The surface this nanobody covers is mostly helical, with exposed aromatic and aliphatic side chains bordered by charged ones. It belongs to an HTH iclR-type domain-containing protein from Sphingomonas. All structures and outcomes here are computed, with each mutation's effect inferred from a predicted complex and never measured.

Target: MLPKELFAEPGWDLLLELFVADSNGHRLTARDVSDRANIPPTVLSRWLIHLTEIGFIVGDGDGNLDDLLTLSGKALDSIESVMSKANDLREAVS

Starting nanobody: EVQLVESGGGLVQAGGSLRLSCVASGIISSNDPMAWYRQPPGNERDWVATIFPIGTLYADSVKGRFTVSRDNAKNTLYLQMNSLEPEDTATYYCWDLNNDIWGQGTLVTVSS

Predicted structure:
């Protein structure tokens, strides 16, 4: 299975888009993510609220689609950990 | 129409274990992320865990003690709770984020 197929899901796609942008020194707005990941606005809004509540996104408390989204350090560590475990499982079964 | 029903709650001594179940009455994709939340008596809901197809995110307060799993053949999400503390006392809810569906909850009481 290709890695993208394992990750094809609105919430995870959102996290990956922000993660990749951060790795390149960039920040994305909610509008940018919606366009890049093709996520319906109502689903995206629900995920942003959830991610803000659990401390994964900081600095976007008013829900403005054009505000920049910032991943927390906790989010970056957690995403890397999940990706590392997924790669390990794939390699172990090959 | 999809409904989520939690079960498995009850009274347990501190240090004990429980496994909660969240059964869907409709079709839930194995790719649908699910979350566990809990609401301590008289307080707001606290996040416990969110499961994605590739892995699970845990709140710091439960990491290492709680494990989420799912059995797609049974349309069931599980929360294995070990090393329970009185502070884990709460009504536990499962949530299907993409569809915005909540269960009715199951009460867990941890006594000292």
């Amino acid at each position: 299975m290709l890695p993208k197929e394992l990750f094809a899901e609105p919430g995870w796609d959102l996290l990956l888009e922000l993660f990749v942008a951060d790795s390149n020194g960039h920040r994305l707005t909610a509008r940018d993510v919606s366009d890049r990941a093709n996520i319906p606005p109502t689903v995206l809004s629900r995920w942003l609220i959830h991610l803000t509540e659990i401390g994964f996104i900081v600095g976007d408390g008013d829900g403005n689609l054009d505000d920049l989204l910032t991943l927390s350090g906790k989010a970056l560590d957690s995403i890397e950990s999940v990706m590392s475990k997924a790669n390990d499982l794939r390699e172990a079964v090959s | 129409e999809v409904q989520l029903v939690e079960s498995g709650g009850g009274l347990v001594q501190a240090g004990g274990s429980l496994r909660l179940s969240c059964v869907a009455s409709g079709i839930i994709s194995s790719n649908d992320p699910m979350a566990w939340y809990r609401q301590p008596p008289g307080n707001e809901r606290d996040w416990v865990a969110t499961i994605f197809p590739i892995g699970t995110l845990y709140a710091d307060s439960v990491k290492g003690r709680f494990t989420v799993s799912r059995d797609n053949a049974k349309n069931t999400l599980y929360l294995q709770m070990n090393s329970l503390e009185p502070e884990d006392t709460a009504t536990y809810y499962c949530w299907d984020l993409n569809n915005d569906i909540w269960g009715q909850g199951t009460l867990v009481t941890v006594s000292s």

Numbering is sequential along each chain, so it differs from standard antibody schemes. Mutations always refer to the binder. Initially, CDR1 sits by target E9, CDR2 covers target W12, W47 and F56, and CDR3 lies along target R46 and H50.

Trial 1, P33A in CDR1, is predicted to strengthen binding. Alanine keeps proline's packing on target E9 and W47 and adds a backbone hydrogen bond to E9, plausibly through the amide NH that proline lacks. Binder T50 and P53 also gain packing, although binder D32 now sits near the like-charged E9. This becomes the current lead.

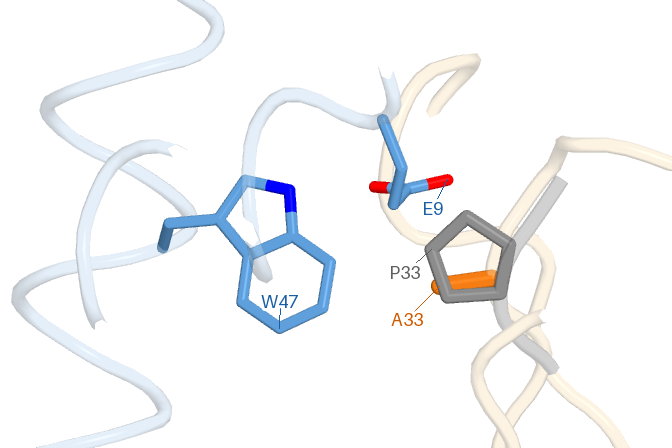
P33A beside target E9 and W47, with the old side chain gray, the new one orange and target residues blue. Each close-up shows one of several predicted models, with close polar atoms joined by dashes; the text counts only contacts that most of the models share.

Trial 2, N31E/D32N/F52S, comes out far behind in the prediction, with no reliable placement of the binder. It removes the CDR2 phenylalanine covering target G11, W12, L15 and W47, and moves a negative charge along CDR1 near target E9. This trial cannot separate those effects.

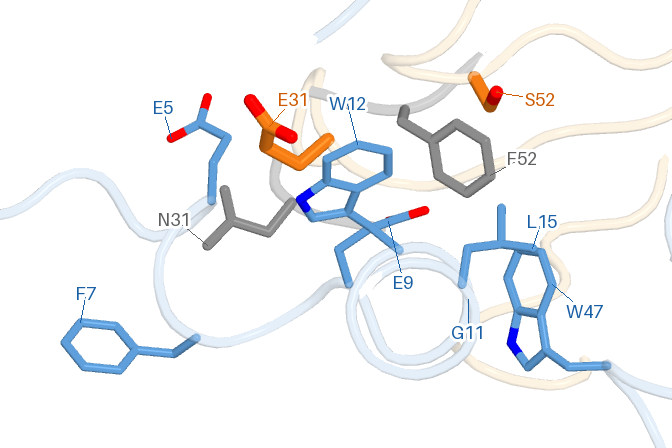
F52S and N31E with target E9, W12, L15 and W47.

Trial 3, N31G, is predicted to be neutral. Asparagine and glycine both only graze target E9, so this side chain seems to contribute little. The current lead stays.

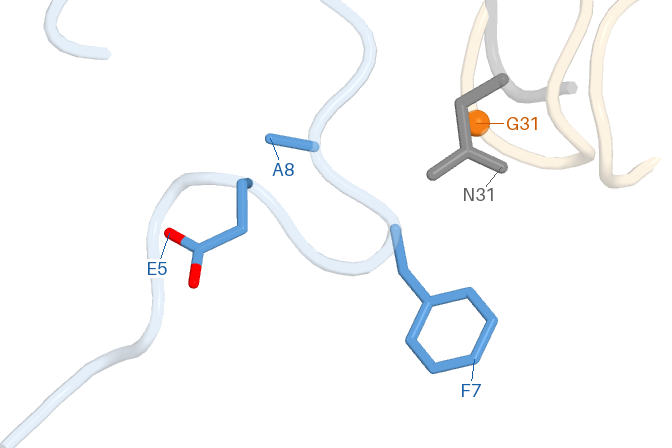
N31G with target E5, F7 and A8.

In trial 4, I54V leaves predicted binding about the same. The shorter CDR2 side chain still packs on target W12 and V82 and also touches L6, but it is not carried forward.

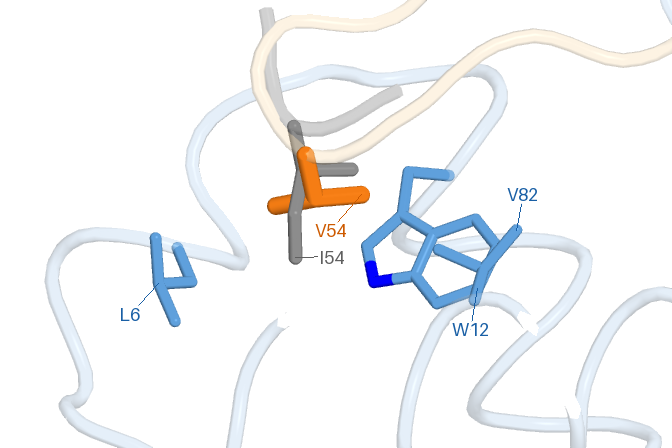
I54V with target L6, W12 and V82.

Trial 5, F52S alone, is predicted to weaken binding greatly. Serine holds no lasting target contact, and binder A33 loses its hold on target E9. A small polar group probably leaves the hydrophobic patch around target W47 uncovered, which could by itself account for trial 2.

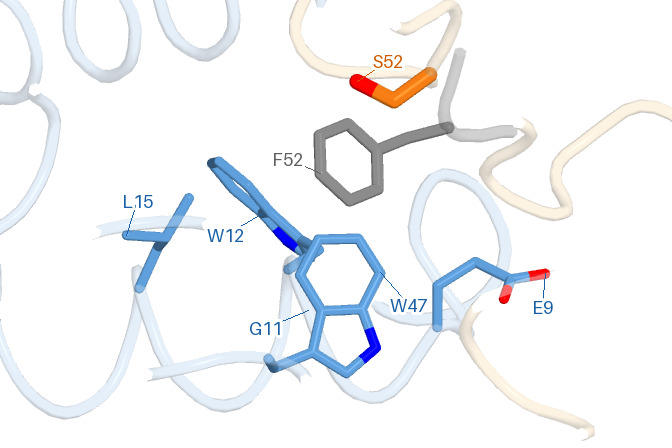
F52S with target G11, W12, L15 and W47.

Trial 6, A33P/I54V/L57D/D100T, is expected to be a much weaker binder, and its pose is uncertain. It undoes trial 1, puts a carboxylate where leucine lay against target F56, and removes D100's salt bridge to target R46. Since I54V was neutral alone, the other mutations are likelier causes.

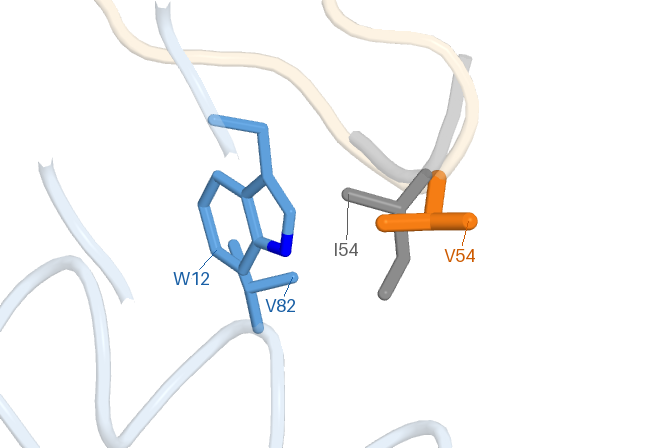
I54V with target W12 and V82, the variant laid onto the earlier design's pose.

Trial 7, A33S/I54S/L57I/D100N, comes out level in the prediction and is not kept. S33 hydrogen-bonds to target E9, I57 stays on target F56, and S54 only brushes target W12 and V82. N100 rests on target R46 without a salt bridge, so that ion pair looks dispensable, though gains and losses may be cancelling.

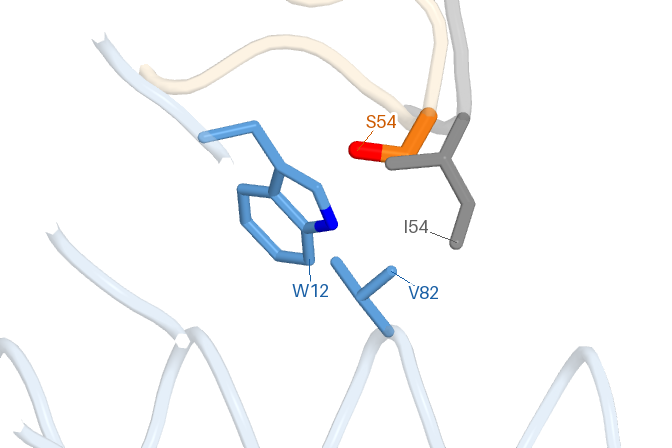
I54S with target W12 and V82.

Trial 8, T50N/L97M/N98W/N99Q, is predicted to be strongly deleterious and yields no dependable pose. In the current lead, T50 hydrogen-bonds to target H50, L97 packs on target W47 and H50, and N98 hydrogen-bonds to target E9 and W47. Tryptophan may crowd that last, polar site, but no mutation is isolated.

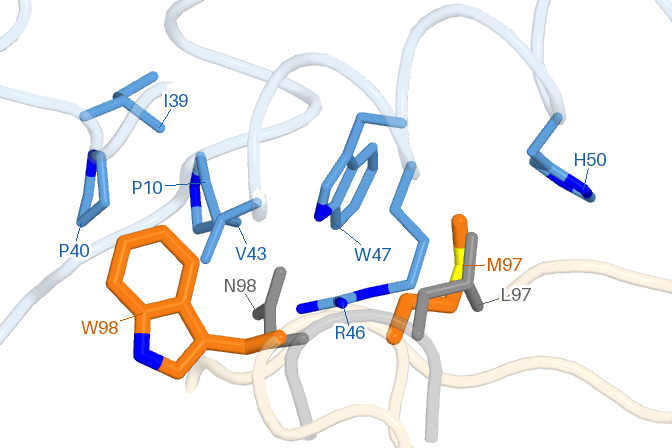
N98W and L97M with target P10, V43, R46, W47 and H50.

With trial 9, D32Y/L57I/L97I, predicted binding improves. Tyrosine hardly touches target E9 but removes the neighbouring negative charge. I57 keeps the contact with target F56, while I97 retains leucine's contacts and adds packing on target R46. Less repulsion and a closer CDR3 fit could both contribute, and all three mutations enter the current lead.

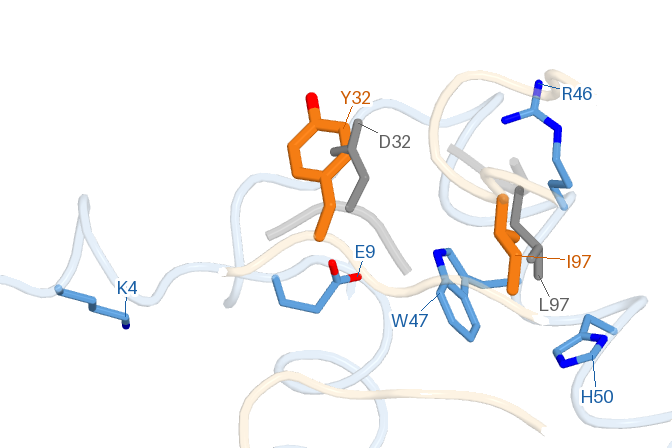
L97I and D32Y with target E9, R46, W47 and H50.

Trial 10, Y32L/I54M/I57F/N98A, is predicted to impair binding. L32 gains a backbone hydrogen bond to target E9 and F57 reaches target S78 and V82, while M54 loses V82. A98 keeps the backbone bond to target R46 but gives up asparagine's hydrogen bonds to target E9 and W47 and its packing on P10. Those losses may outweigh the additions.

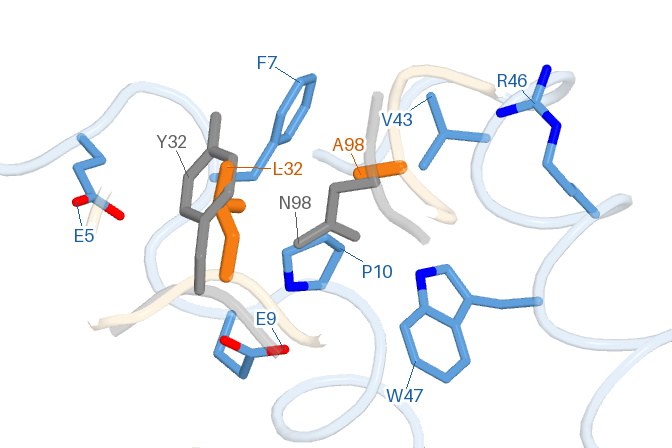
N98A and Y32L with target E9, P10, R46 and W47.

Trial 11, Y32D/T50K/P53D, falls far behind in the prediction, with no trustworthy docking. Both aspartates occupy positions next to target E9, and a long, charged lysine replaces the compact threonine against target W47 and H50. Repulsion and crowding are both plausible.

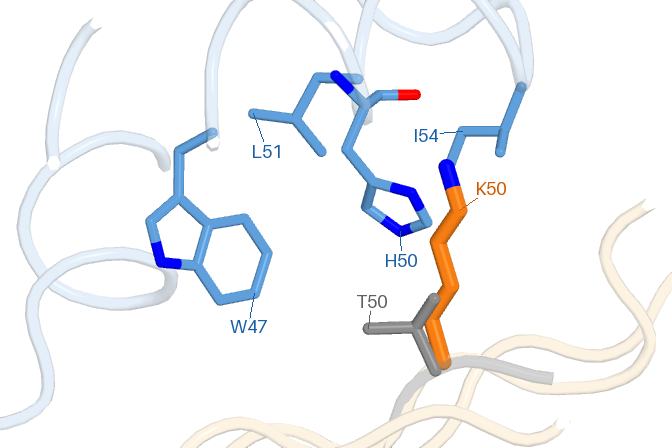
T50K with target W47, H50, L51 and I54, the variant laid onto the earlier design's pose.

For trial 12, N99I, the predicted effect is neutral. Either side chain makes only glancing contact with target R46, suggesting a peripheral CDR3 position. The current lead is unchanged.

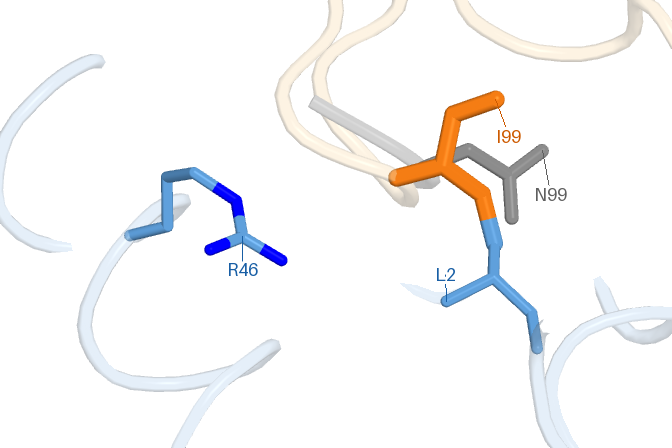
N99I with target L2 and R46.

Trial 13, A33K/N98F/N99Q, is expected to be a far weaker binder and has no well-defined pose. Lysine might seem a natural partner for target E9, but position 33 also abuts target W47 and may lack room. Phenylalanine, meanwhile, cannot make N98's side-chain hydrogen bonds.

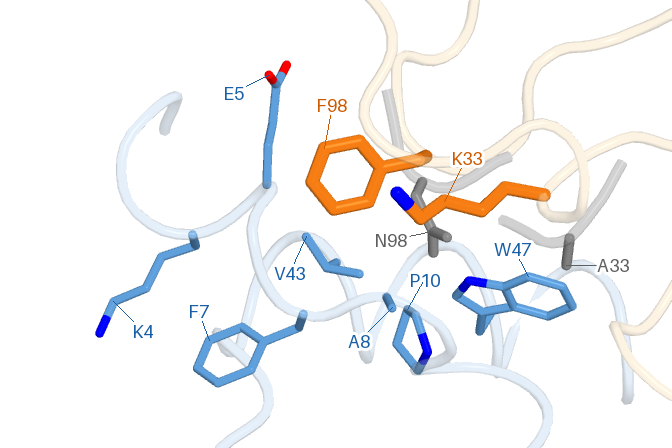
N98F and A33K with target P10, V43 and W47.

Trial 14, A33D/I57L/I97L/N98T, comes out behind in the prediction. D33 hydrogen-bonds to the backbone of target G11 and W12, but loses the backbone bond to E9 and brings an acid alongside it. L57 still meets target F56, whereas L97 loses packing on target R46. T98 drops the hydrogen bonds to target E9 and W47, echoing trial 10.

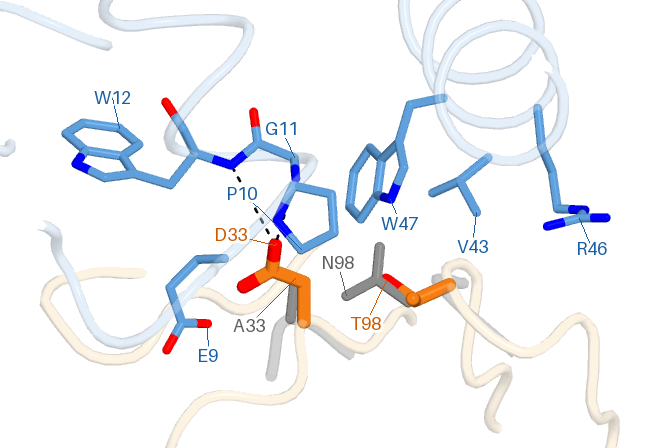
N98T and A33D with target E9, G11, W12, R46 and W47.

Trial 15, T50S/F52L/I54V/N99I, is predicted to be beneficial. The pose shifts. S50 keeps the hydrogen bond to target H50, L52 packs only on target W47, and V54 now nestles among target W12, F56, S78, I79 and V82. I99 remains peripheral. Binder P53 gains contact with target W12, and binder S30 hydrogen-bonds to target E9 as A33 and N98 release it.

I54V and N99I were each neutral alone, so the smaller residues at 50 and 52 may be letting valine settle deeper. Unlike serine, leucine at 52 still offers a hydrophobic face to target W47. The whole set joins the current lead.

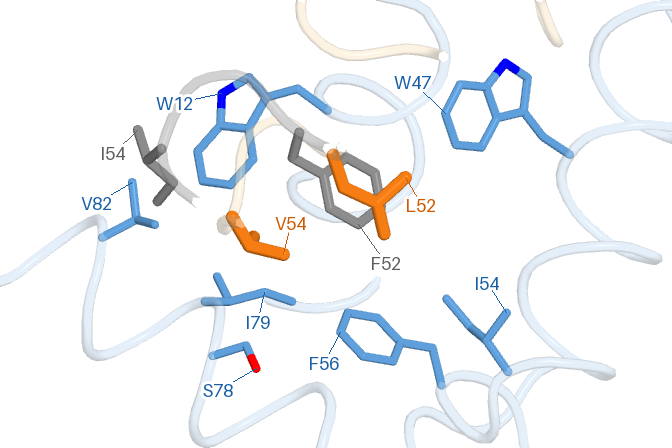
I54V and F52L with target W12, W47, F56, I79 and V82, the old binder laid onto the new pose.

Trial 16, Y32F/S50G/N98H/I99Y, is predicted to impair binding severely, and the binder finds no convincing position. Glycine removes the hydroxyl available to target H50, and histidine replaces the asparagine bonded to target W47. Positions 32 and 99 had only marginal contacts, making them less likely culprits.

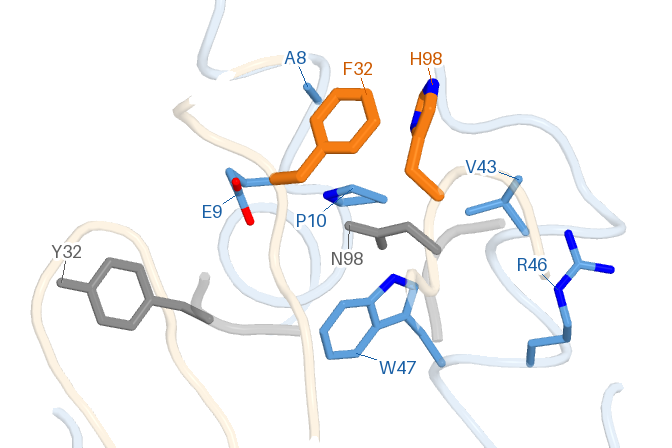
N98H and Y32F with target E9, P10, R46 and W47.

The best design overall comes from trial 15 and carries D32Y/P33A/T50S/F52L/I54V/L57I/L97I/N99I. It is expected to be a much stronger binder than the start, and its interface is modelled with confidence.

Final nanobody: EVQLVESGGGLVQAGGSLRLSCVASGIISSNYAMAWYRQPPGNERDWVASILPVGTIYADSVKGRFTVSRDNAKNTLYLQMNSLEPEDTATYYCWDINIDIWGQGTLVTVSS

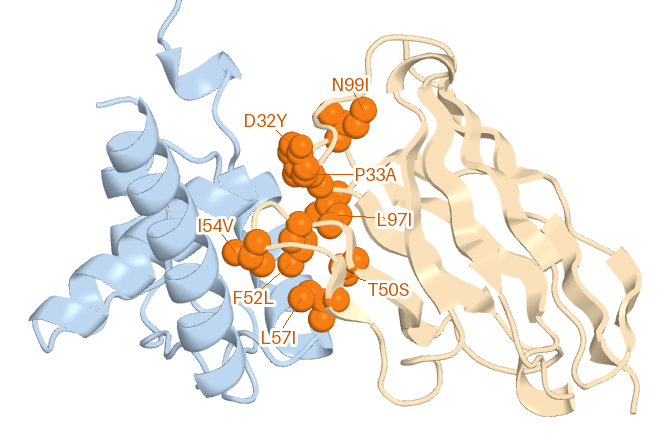
The final complex, target pale blue and binder pale orange, with side chains that differ from the start as orange spheres.

For this target, the predictions favor hydrophobic coverage of its two tryptophans and their neighbours. Binder L52 and I97 cover target W47, P53 and V54 meet target W12, and I57 lies on target F56. Position 33 suits a small residue with a free backbone NH. Binder Y37, W47 and W95 also contact the helix running from target R46 to I54, but were never varied.

Around that packing, the predictions favor compact polar groups: serine or threonine at binder 50 for target H50, and asparagine at 98 for target W47, with the backbone at 97 and 98 bonding to target R46. Every replacement of N98 was in a variant predicted to be weaker, though always alongside other mutations. Positions 31 and 99 look more tolerant, and D100's salt bridge may be optional. The clearest thing to avoid is serine at 52. Combined mutations also argue, less firmly, against acids near target E9 or F56 and bulky side chains at binder 33, 50 and 98.